User: The target is a bacterial gamma-glutamylcyclotransferase: MLYFAYGSNLNHFQMKKRCSGCKYIKKHYLKGYKLCFSHKTNQTIFGHANIVKDKSSKVNGALWNITKKDEKELDWYEGVDYDYYQKEYFKLNGKKVLFYIQNVYYLKKPNSTYLHTIIDGYKDCLLDINKLKKIISKYNINYKIKW

The starting design is an 83-residue minibinder: MKNLEKLKEKIKENDKLTKTFDFRVEEKGDDDARIIFNVKSGKASKPFSLLVNLTDLEDNPEYVDIALESIKKMAEKKLKELS

The two are predicted to dock like this:
Amino acid sequence: MLYFAYGSNLNHFQMKKRCSGCKYIKKHYLKGYKLCFSHKTNQTIFGHANIVKDKSSKVNGALWNITKKDEKELDWYEGVDYDYYQKEYFKLNGKKVLFYIQNVYYLKKPNSTYLHTIIDGYKDCLLDINKLKKIISKYNINYKIKW
Amino acid sequence: MKNLEKLKEKIKENDKLTKTFDFRVEEKGDDDARIIFNVKSGKASKPFSLLVNLTDLEDNPEYVDIALESIKKMAEKKLKELS
Repeated sequence: MLYFAYGSNLNHFQMKKRCSGCKYIKKHYLKGYKLCFSHKTNQTIFGHANIVKDKSSKVNGALWNITKKDEKELDWYEGVDYDYYQKEYFKLNGKKVLFYIQNVYYLKKPNSTYLHTIIDGYKDCLLDINKLKKIISKYNINYKIKW
Repeated sequence: MKNLEKLKEKIKENDKLTKTFDFRVEEKGDDDARIIFNVKSGKASKPFSLLVNLTDLEDNPEYVDIALESIKKMAEKKLKELS
């Protein structure tokens, strides 16, 4: 099945470790969404990558082919059983593509390890790092970022 | 002592948390852990959880207290939903 990643699962090392049956396909841009960092509650300091509807934006990401076993692993990491992320789908050339979003969210900055995992993922997928820099510049980051 | 264990000890020492919630930890290898809280009362209530990266906790000891504060605030919100 097809899976669209836009956060830390852009990182090929992490994705292969989490999802032993995964196969990287290509980079992909999802139109009508904007990247942010958020948490489902306002009670935390840190959040994770999320996308929200925005007609004039697009999100840098990647397509993976994944197995049913891989989907179960992703559901664990995404906290589906605890409503941290919800599963959604979009159509690409008649095929259903899985992605994870937070429907209820509060903007929260990423922590250092998480952000650097995403930065390496942008490099792995040959995504435009300047787009990530612009998004991150909106947050008050108090650690050094190694681009 | 690893910082995940310090976090678990701080949770166990918090009477307000342990009065209302049971908790357990699910680990994925040496990389990540999910700390899961269930309401003791037997009422149908969805658990809440926090995912932590184990390397991140070791490299940033202050994240133990940050994680505990996040857990306490999520617990307060859950308690409001039950009343």

Where do they meet?

Expert: The site includes the target's helical residues K17, E73, W76, Y77, E78, S112 and T113, and its loop residues H39, T41, Q43 to F46, G79, Y82, D83 and N111. The binder's strands face W76, Y77 and Y82, while its helices reach Q43 to F46, N111 and T113. All structures and outcomes here are computed, and none has been checked by experiment.

User: Each trial is made from the best design so far and compared with it. The first is K73G, in the binder's helix 4, where the lysine rests against the target's Q43. What happens?

Expert: The modelled interface improves, and K73G is carried forward. Glycine only grazes Q43, so the lysine's contact was apparently dispensable, though the contacts don't explain the gain.

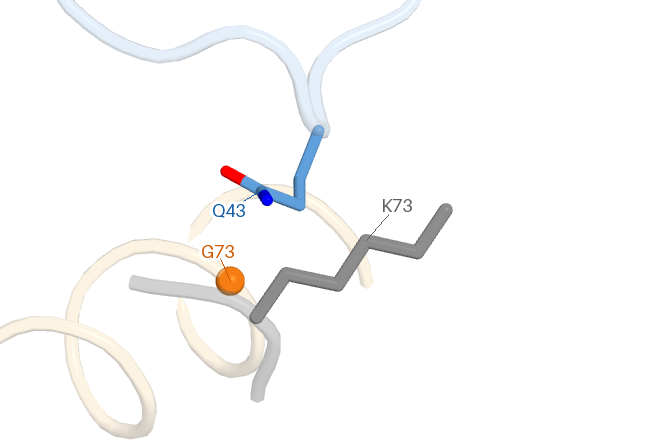
K73G beside the target's Q43, with the old side chain in gray, the new one in orange and target residues in blue. In every panel, a dashed line is a polar contact in that particular model; the text goes by what most predictions agree on, which may be fewer bonds.

User: The binder's I36, on strand 2, lies against the target's Y82. What does I36A do?

Expert: It leaves the modelled interface about level, so isoleucine stays. Alanine still touches Y82, and the binder's R24 and E26 gain hydrogen bonds to that tyrosine, perhaps compensating for the smaller side chain.

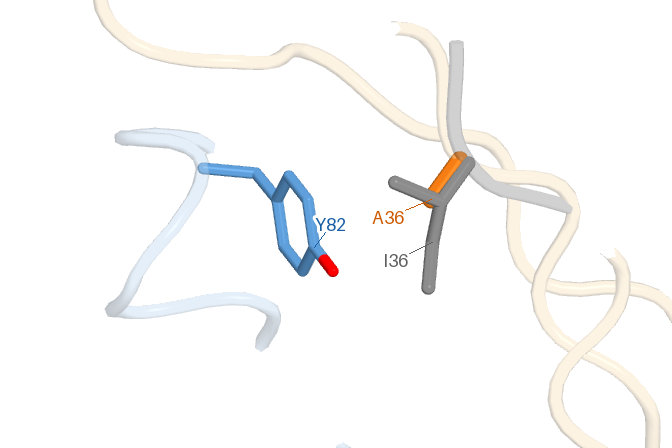
I36A with the target's Y82.

User: On the same strand, R34 hydrogen-bonds to the backbone of the target's W76 and Y77 and leans on W76 and Y82. How does R34M fare?

Expert: The modelled interface deteriorates sharply. Methionine keeps contact with W76 but loses Y82 and the hydrogen bonds. It has much of arginine's length but cannot donate to backbone carbonyls, which probably accounts for the loss.

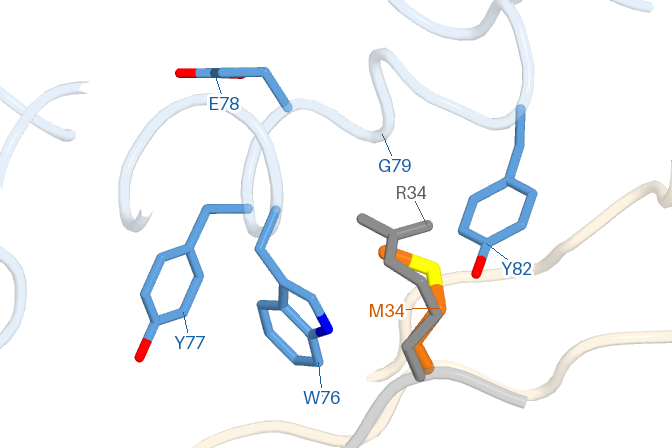
R34M with the target's W76, Y77, E78, G79 and Y82.

User: What about I36F, replacing the isoleucine that touches the target's Y82?

Expert: There is a large deterioration in the modelled interface. Phenylalanine still meets Y82, but the binder's R34 loses that residue, and its K46 loses a salt bridge to the target's D83. Contact with the target's I45 passes from the binder's I66 to S70. The ring may be too bulky, displacing its neighbors.

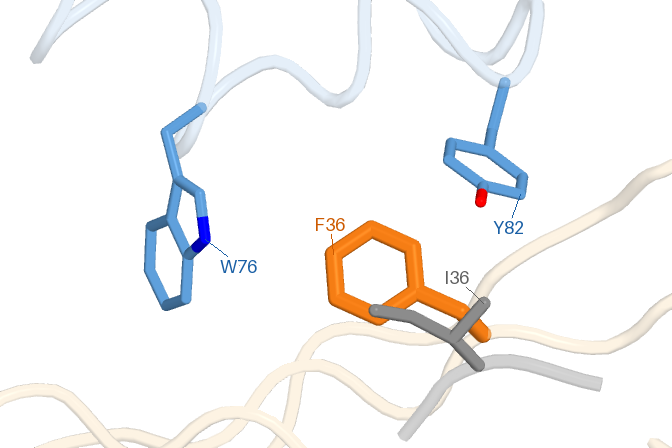
I36F with the target's W76 and Y82.

User: E26, on the binder's strand 1, touches the target's W76 and hydrogen-bonds to it. What follows from E26V?

Expert: The modelled interface is essentially unchanged, and glutamate stays. Valine keeps the contact without the hydrogen bond, suggesting that this bond contributes little.

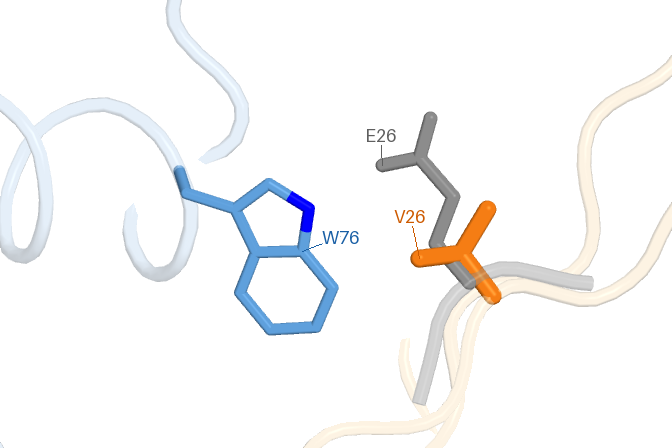
E26V with the target's W76.

User: And I36L, again at the binder's isoleucine against the target's Y82?

Expert: The modelled interface deteriorates badly. Leucine still touches Y82, so the contacts offer no explanation. Since alanine is tolerated and phenylalanine is not, shape may matter: leucine and phenylalanine both branch farther from the backbone than isoleucine, where room may be scarce.

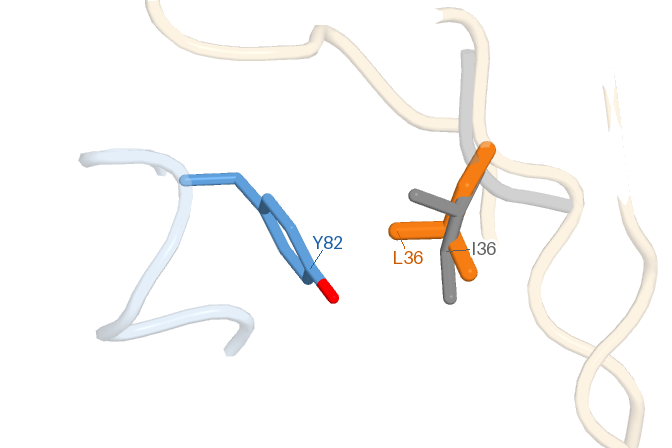
I36L with the target's Y82.

User: The binder's loop residue K46 forms a salt bridge with the target's D83. What does K46L give?

Expert: A deterioration in the modelled interface. Leucine finds no lasting contact with the target, presumably because a shorter, uncharged side chain has little to offer aspartate.

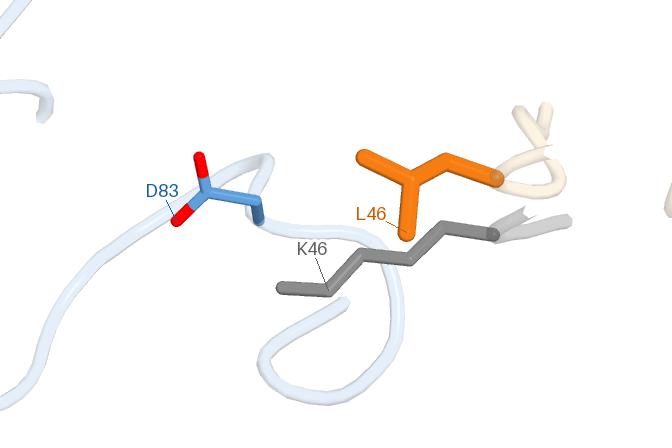
K46L with the target's D83.

User: What if that lysine, paired with the target's D83, changes through K46E?

Expert: The modelled interface deteriorates here too. Glutamate also fails to settle against the target. It could repel D83, but leucine fares similarly, so losing the positive charge is the simpler reading.

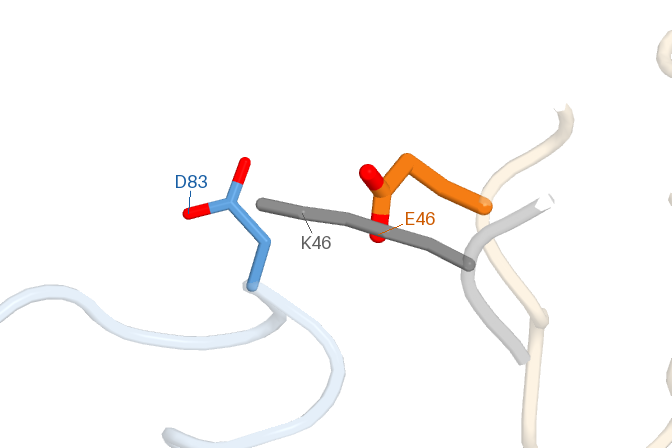
K46E with the target's D83.

User: In the binder's helix 4, Y63 sits against the target's F46 and N111. How does Y63F compare?

Expert: The modelled interface holds steady, so tyrosine remains. Phenylalanine keeps both contacts, which suggests that the ring does the work at this stage.

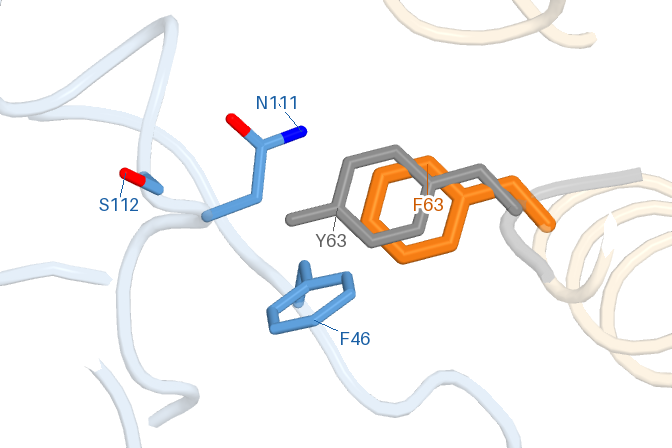
Y63F with the target's F46, N111 and S112.

User: Farther along that helix, K77 just brushes the target's K40. What about K77R?

Expert: It makes no real difference to the modelled interface and is not kept. Arginine skims the target's K40 and T41, probably too lightly to matter.

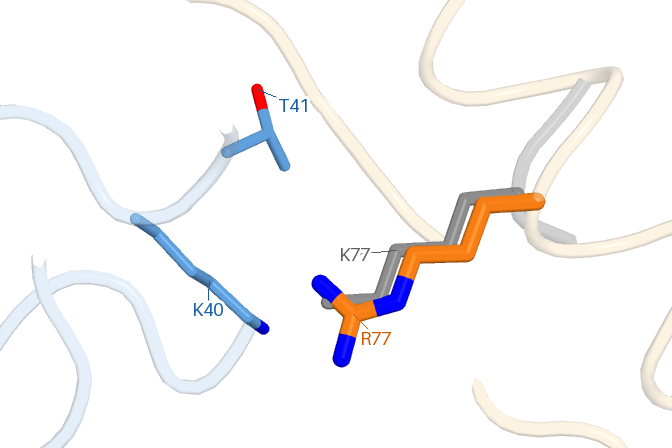
K77R with the target's K40 and T41.

User: L51, on the binder's strand 3, contacts the target's W76. What comes of L51F?

Expert: The modelled interface stays much the same, and leucine is retained. Phenylalanine reaches the target's Y77 as well as W76. There seems to be room for a ring, but no reward for it.

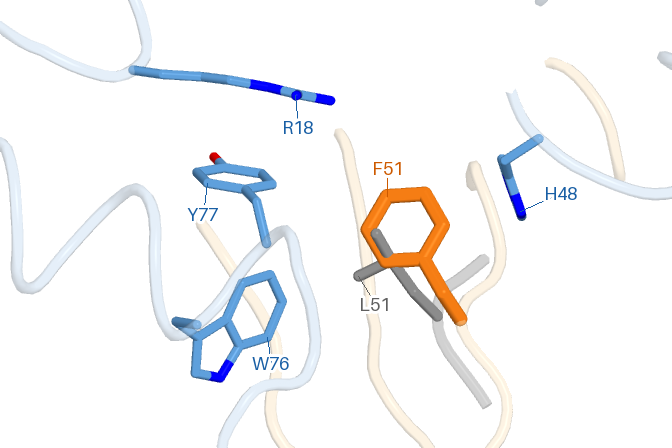
L51F with the target's R18, H48, W76 and Y77.

User: Next is R34N. The binder's arginine bonds to the backbone of the target's W76 and Y77 and touches W76 and Y82. What is predicted?

Expert: The modelled interface deteriorates severely. The binder can no longer be placed reliably, so there are no new contacts to interpret. Asparagine can donate hydrogen bonds but is short and neutral. Taken with methionine, this suggests that the position needs arginine's combination of reach and a charged, hydrogen-bonding tip.

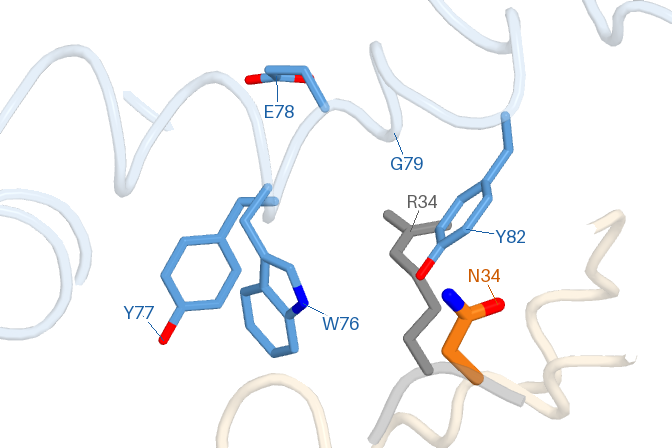
R34N with the target's W76, Y77, E78, G79 and Y82.

User: The binder's loop residue P47 lies against the target's Y82. What does P47N do?

Expert: The modelled interface neither improves nor deteriorates appreciably, so proline stays. Asparagine still touches Y82. The binder's K28 loses the target's Y77 and its K46 loses the D83 salt bridge, while its K77 gains a hydrogen bond to the backbone of the target's K40. These shifts may offset one another.

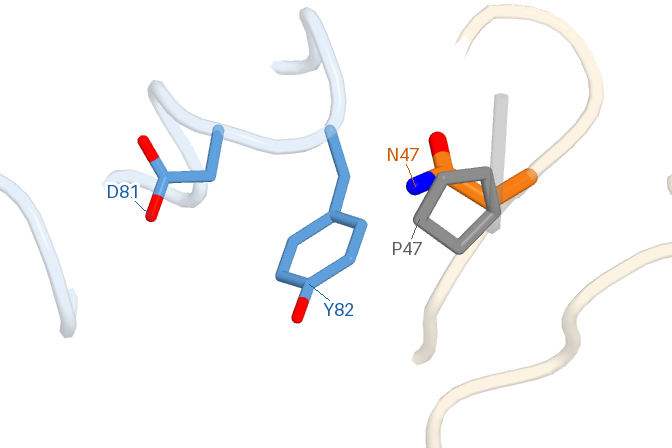
P47N with the target's D81 and Y82.

User: K28, on the binder's strand 1, makes a salt bridge with the target's E73 and lies along W76 and Y77. How about K28L?

Expert: The modelled interface deteriorates markedly. Leucine keeps both aromatic contacts but loses the salt bridge. The binder's D31 also loses its salt bridge to the target's K17, and its D32 and R34 lose touch with Y77 and W76 respectively. The lysine's charge pair may hold this whole region in position.

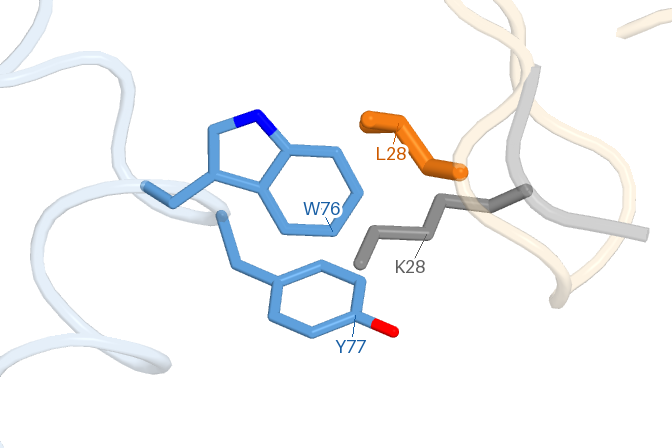
K28L with the target's W76 and Y77, the old binder overlaid on the new pose.

User: And K28Y, at the same lysine that meets the target's E73, W76 and Y77?

Expert: Again the modelled interface deteriorates steeply. Tyrosine touches all of those residues and even hydrogen-bonds to E73. A neutral hydrogen bond apparently cannot replace the charge pair, which both leucine and tyrosine lack.

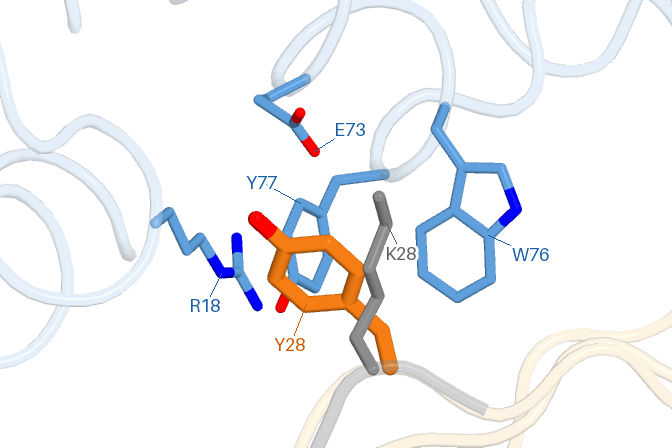
K28Y with the target's R18, E73, W76 and Y77.

User: In the best design so far, I66 in helix 4 touches the target's I45 and F46. What happens with I66E?

Expert: The modelled interface improves, and I66E joins K73G. Glutamate keeps only the F46 contact. The binder's D32 gains contact with the target's W76 and a hydrogen bond to Y77, and its Y63 bonds to the backbone of T113. Meanwhile the binder's K28 loses Y77, Y63 loses F46, and D56 loses its hydrogen bond to the target's N111. Glutamate forms no salt bridge, so the gain may come from the binder settling differently.

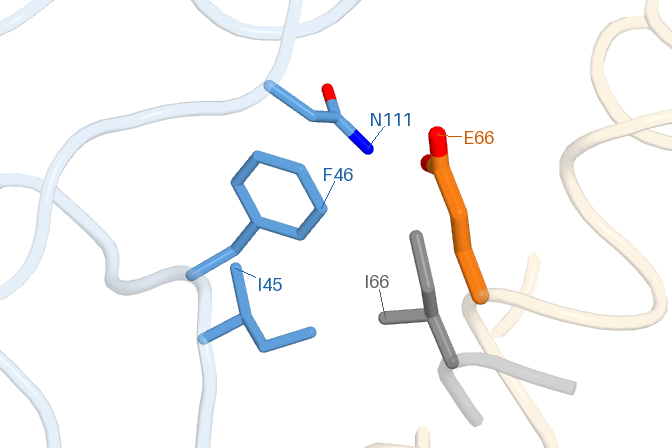
I66E with the target's I45, F46 and N111.

User: One turn along the binder's helix, S70 now has only a faint contact with the target's T44. What does S70D do?

Expert: It improves the modelled interface and is kept. Aspartate nestles against the target's T44 and I45 and hydrogen-bonds to the I45 backbone. The binder's E69 also meets I45, and its Y63 bonds to the backbone of the target's S112. A carboxylate is a good acceptor for a loop's exposed backbone NH, which plausibly steadies the helix here.

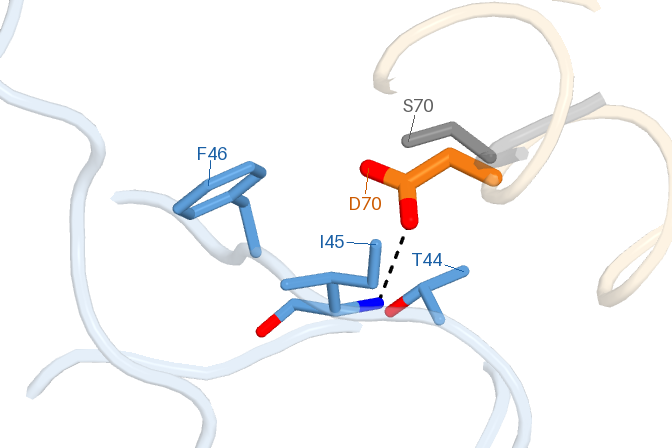
S70D with the target's T44, I45 and F46.

User: That was the last trial. Which design is best overall?

Expert: The one combining K73G, I66E and S70D, all in helix 4. Its modelled interface is greatly improved over the start and is predicted with confidence.

Its sequence is: MKNLEKLKEKIKENDKLTKTFDFRVEEKGDDDARIIFNVKSGKASKPFSLLVNLTDLEDNPEYVDEALEDIKGMAEKKLKELS

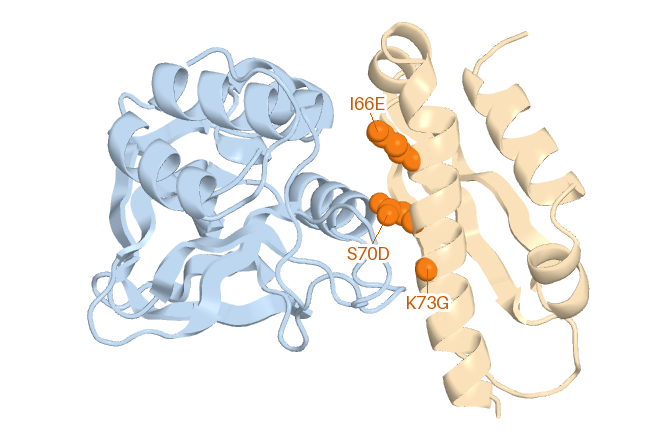
The final complex, with the target in pale blue, the binder in pale orange and side chains that differ from the start as orange spheres.

User: So what does this target want from a binder?

Expert: The predictions favor a strand surface covering the target's W76, Y77 and Y82, anchored by positive residues. They favor arginine at binder position 34, bonding to the backbone of W76 and Y77, and lysine at 28, pairing with E73. Lysine at 46, opposite D83, helps as well, though one variant loses that salt bridge at no net cost. Position 36 suits isoleucine or alanine.

Along the binder's helix 4, they favor aspartate at 70 for the backbone of the target's I45, glutamate at 66 beside F46, and glycine over lysine at 73. Binder positions 26, 47, 51, 63 and 77 each tolerate the mutation tried, although Y63F was tested before that tyrosine gained its hydrogen bonds.

The predictions argue against removing the positive charge at binder position 28, 34 or 46, and against leucine or phenylalanine at 36. Here, matching the target's charges and backbone groups appears to count for more than adding hydrophobic bulk.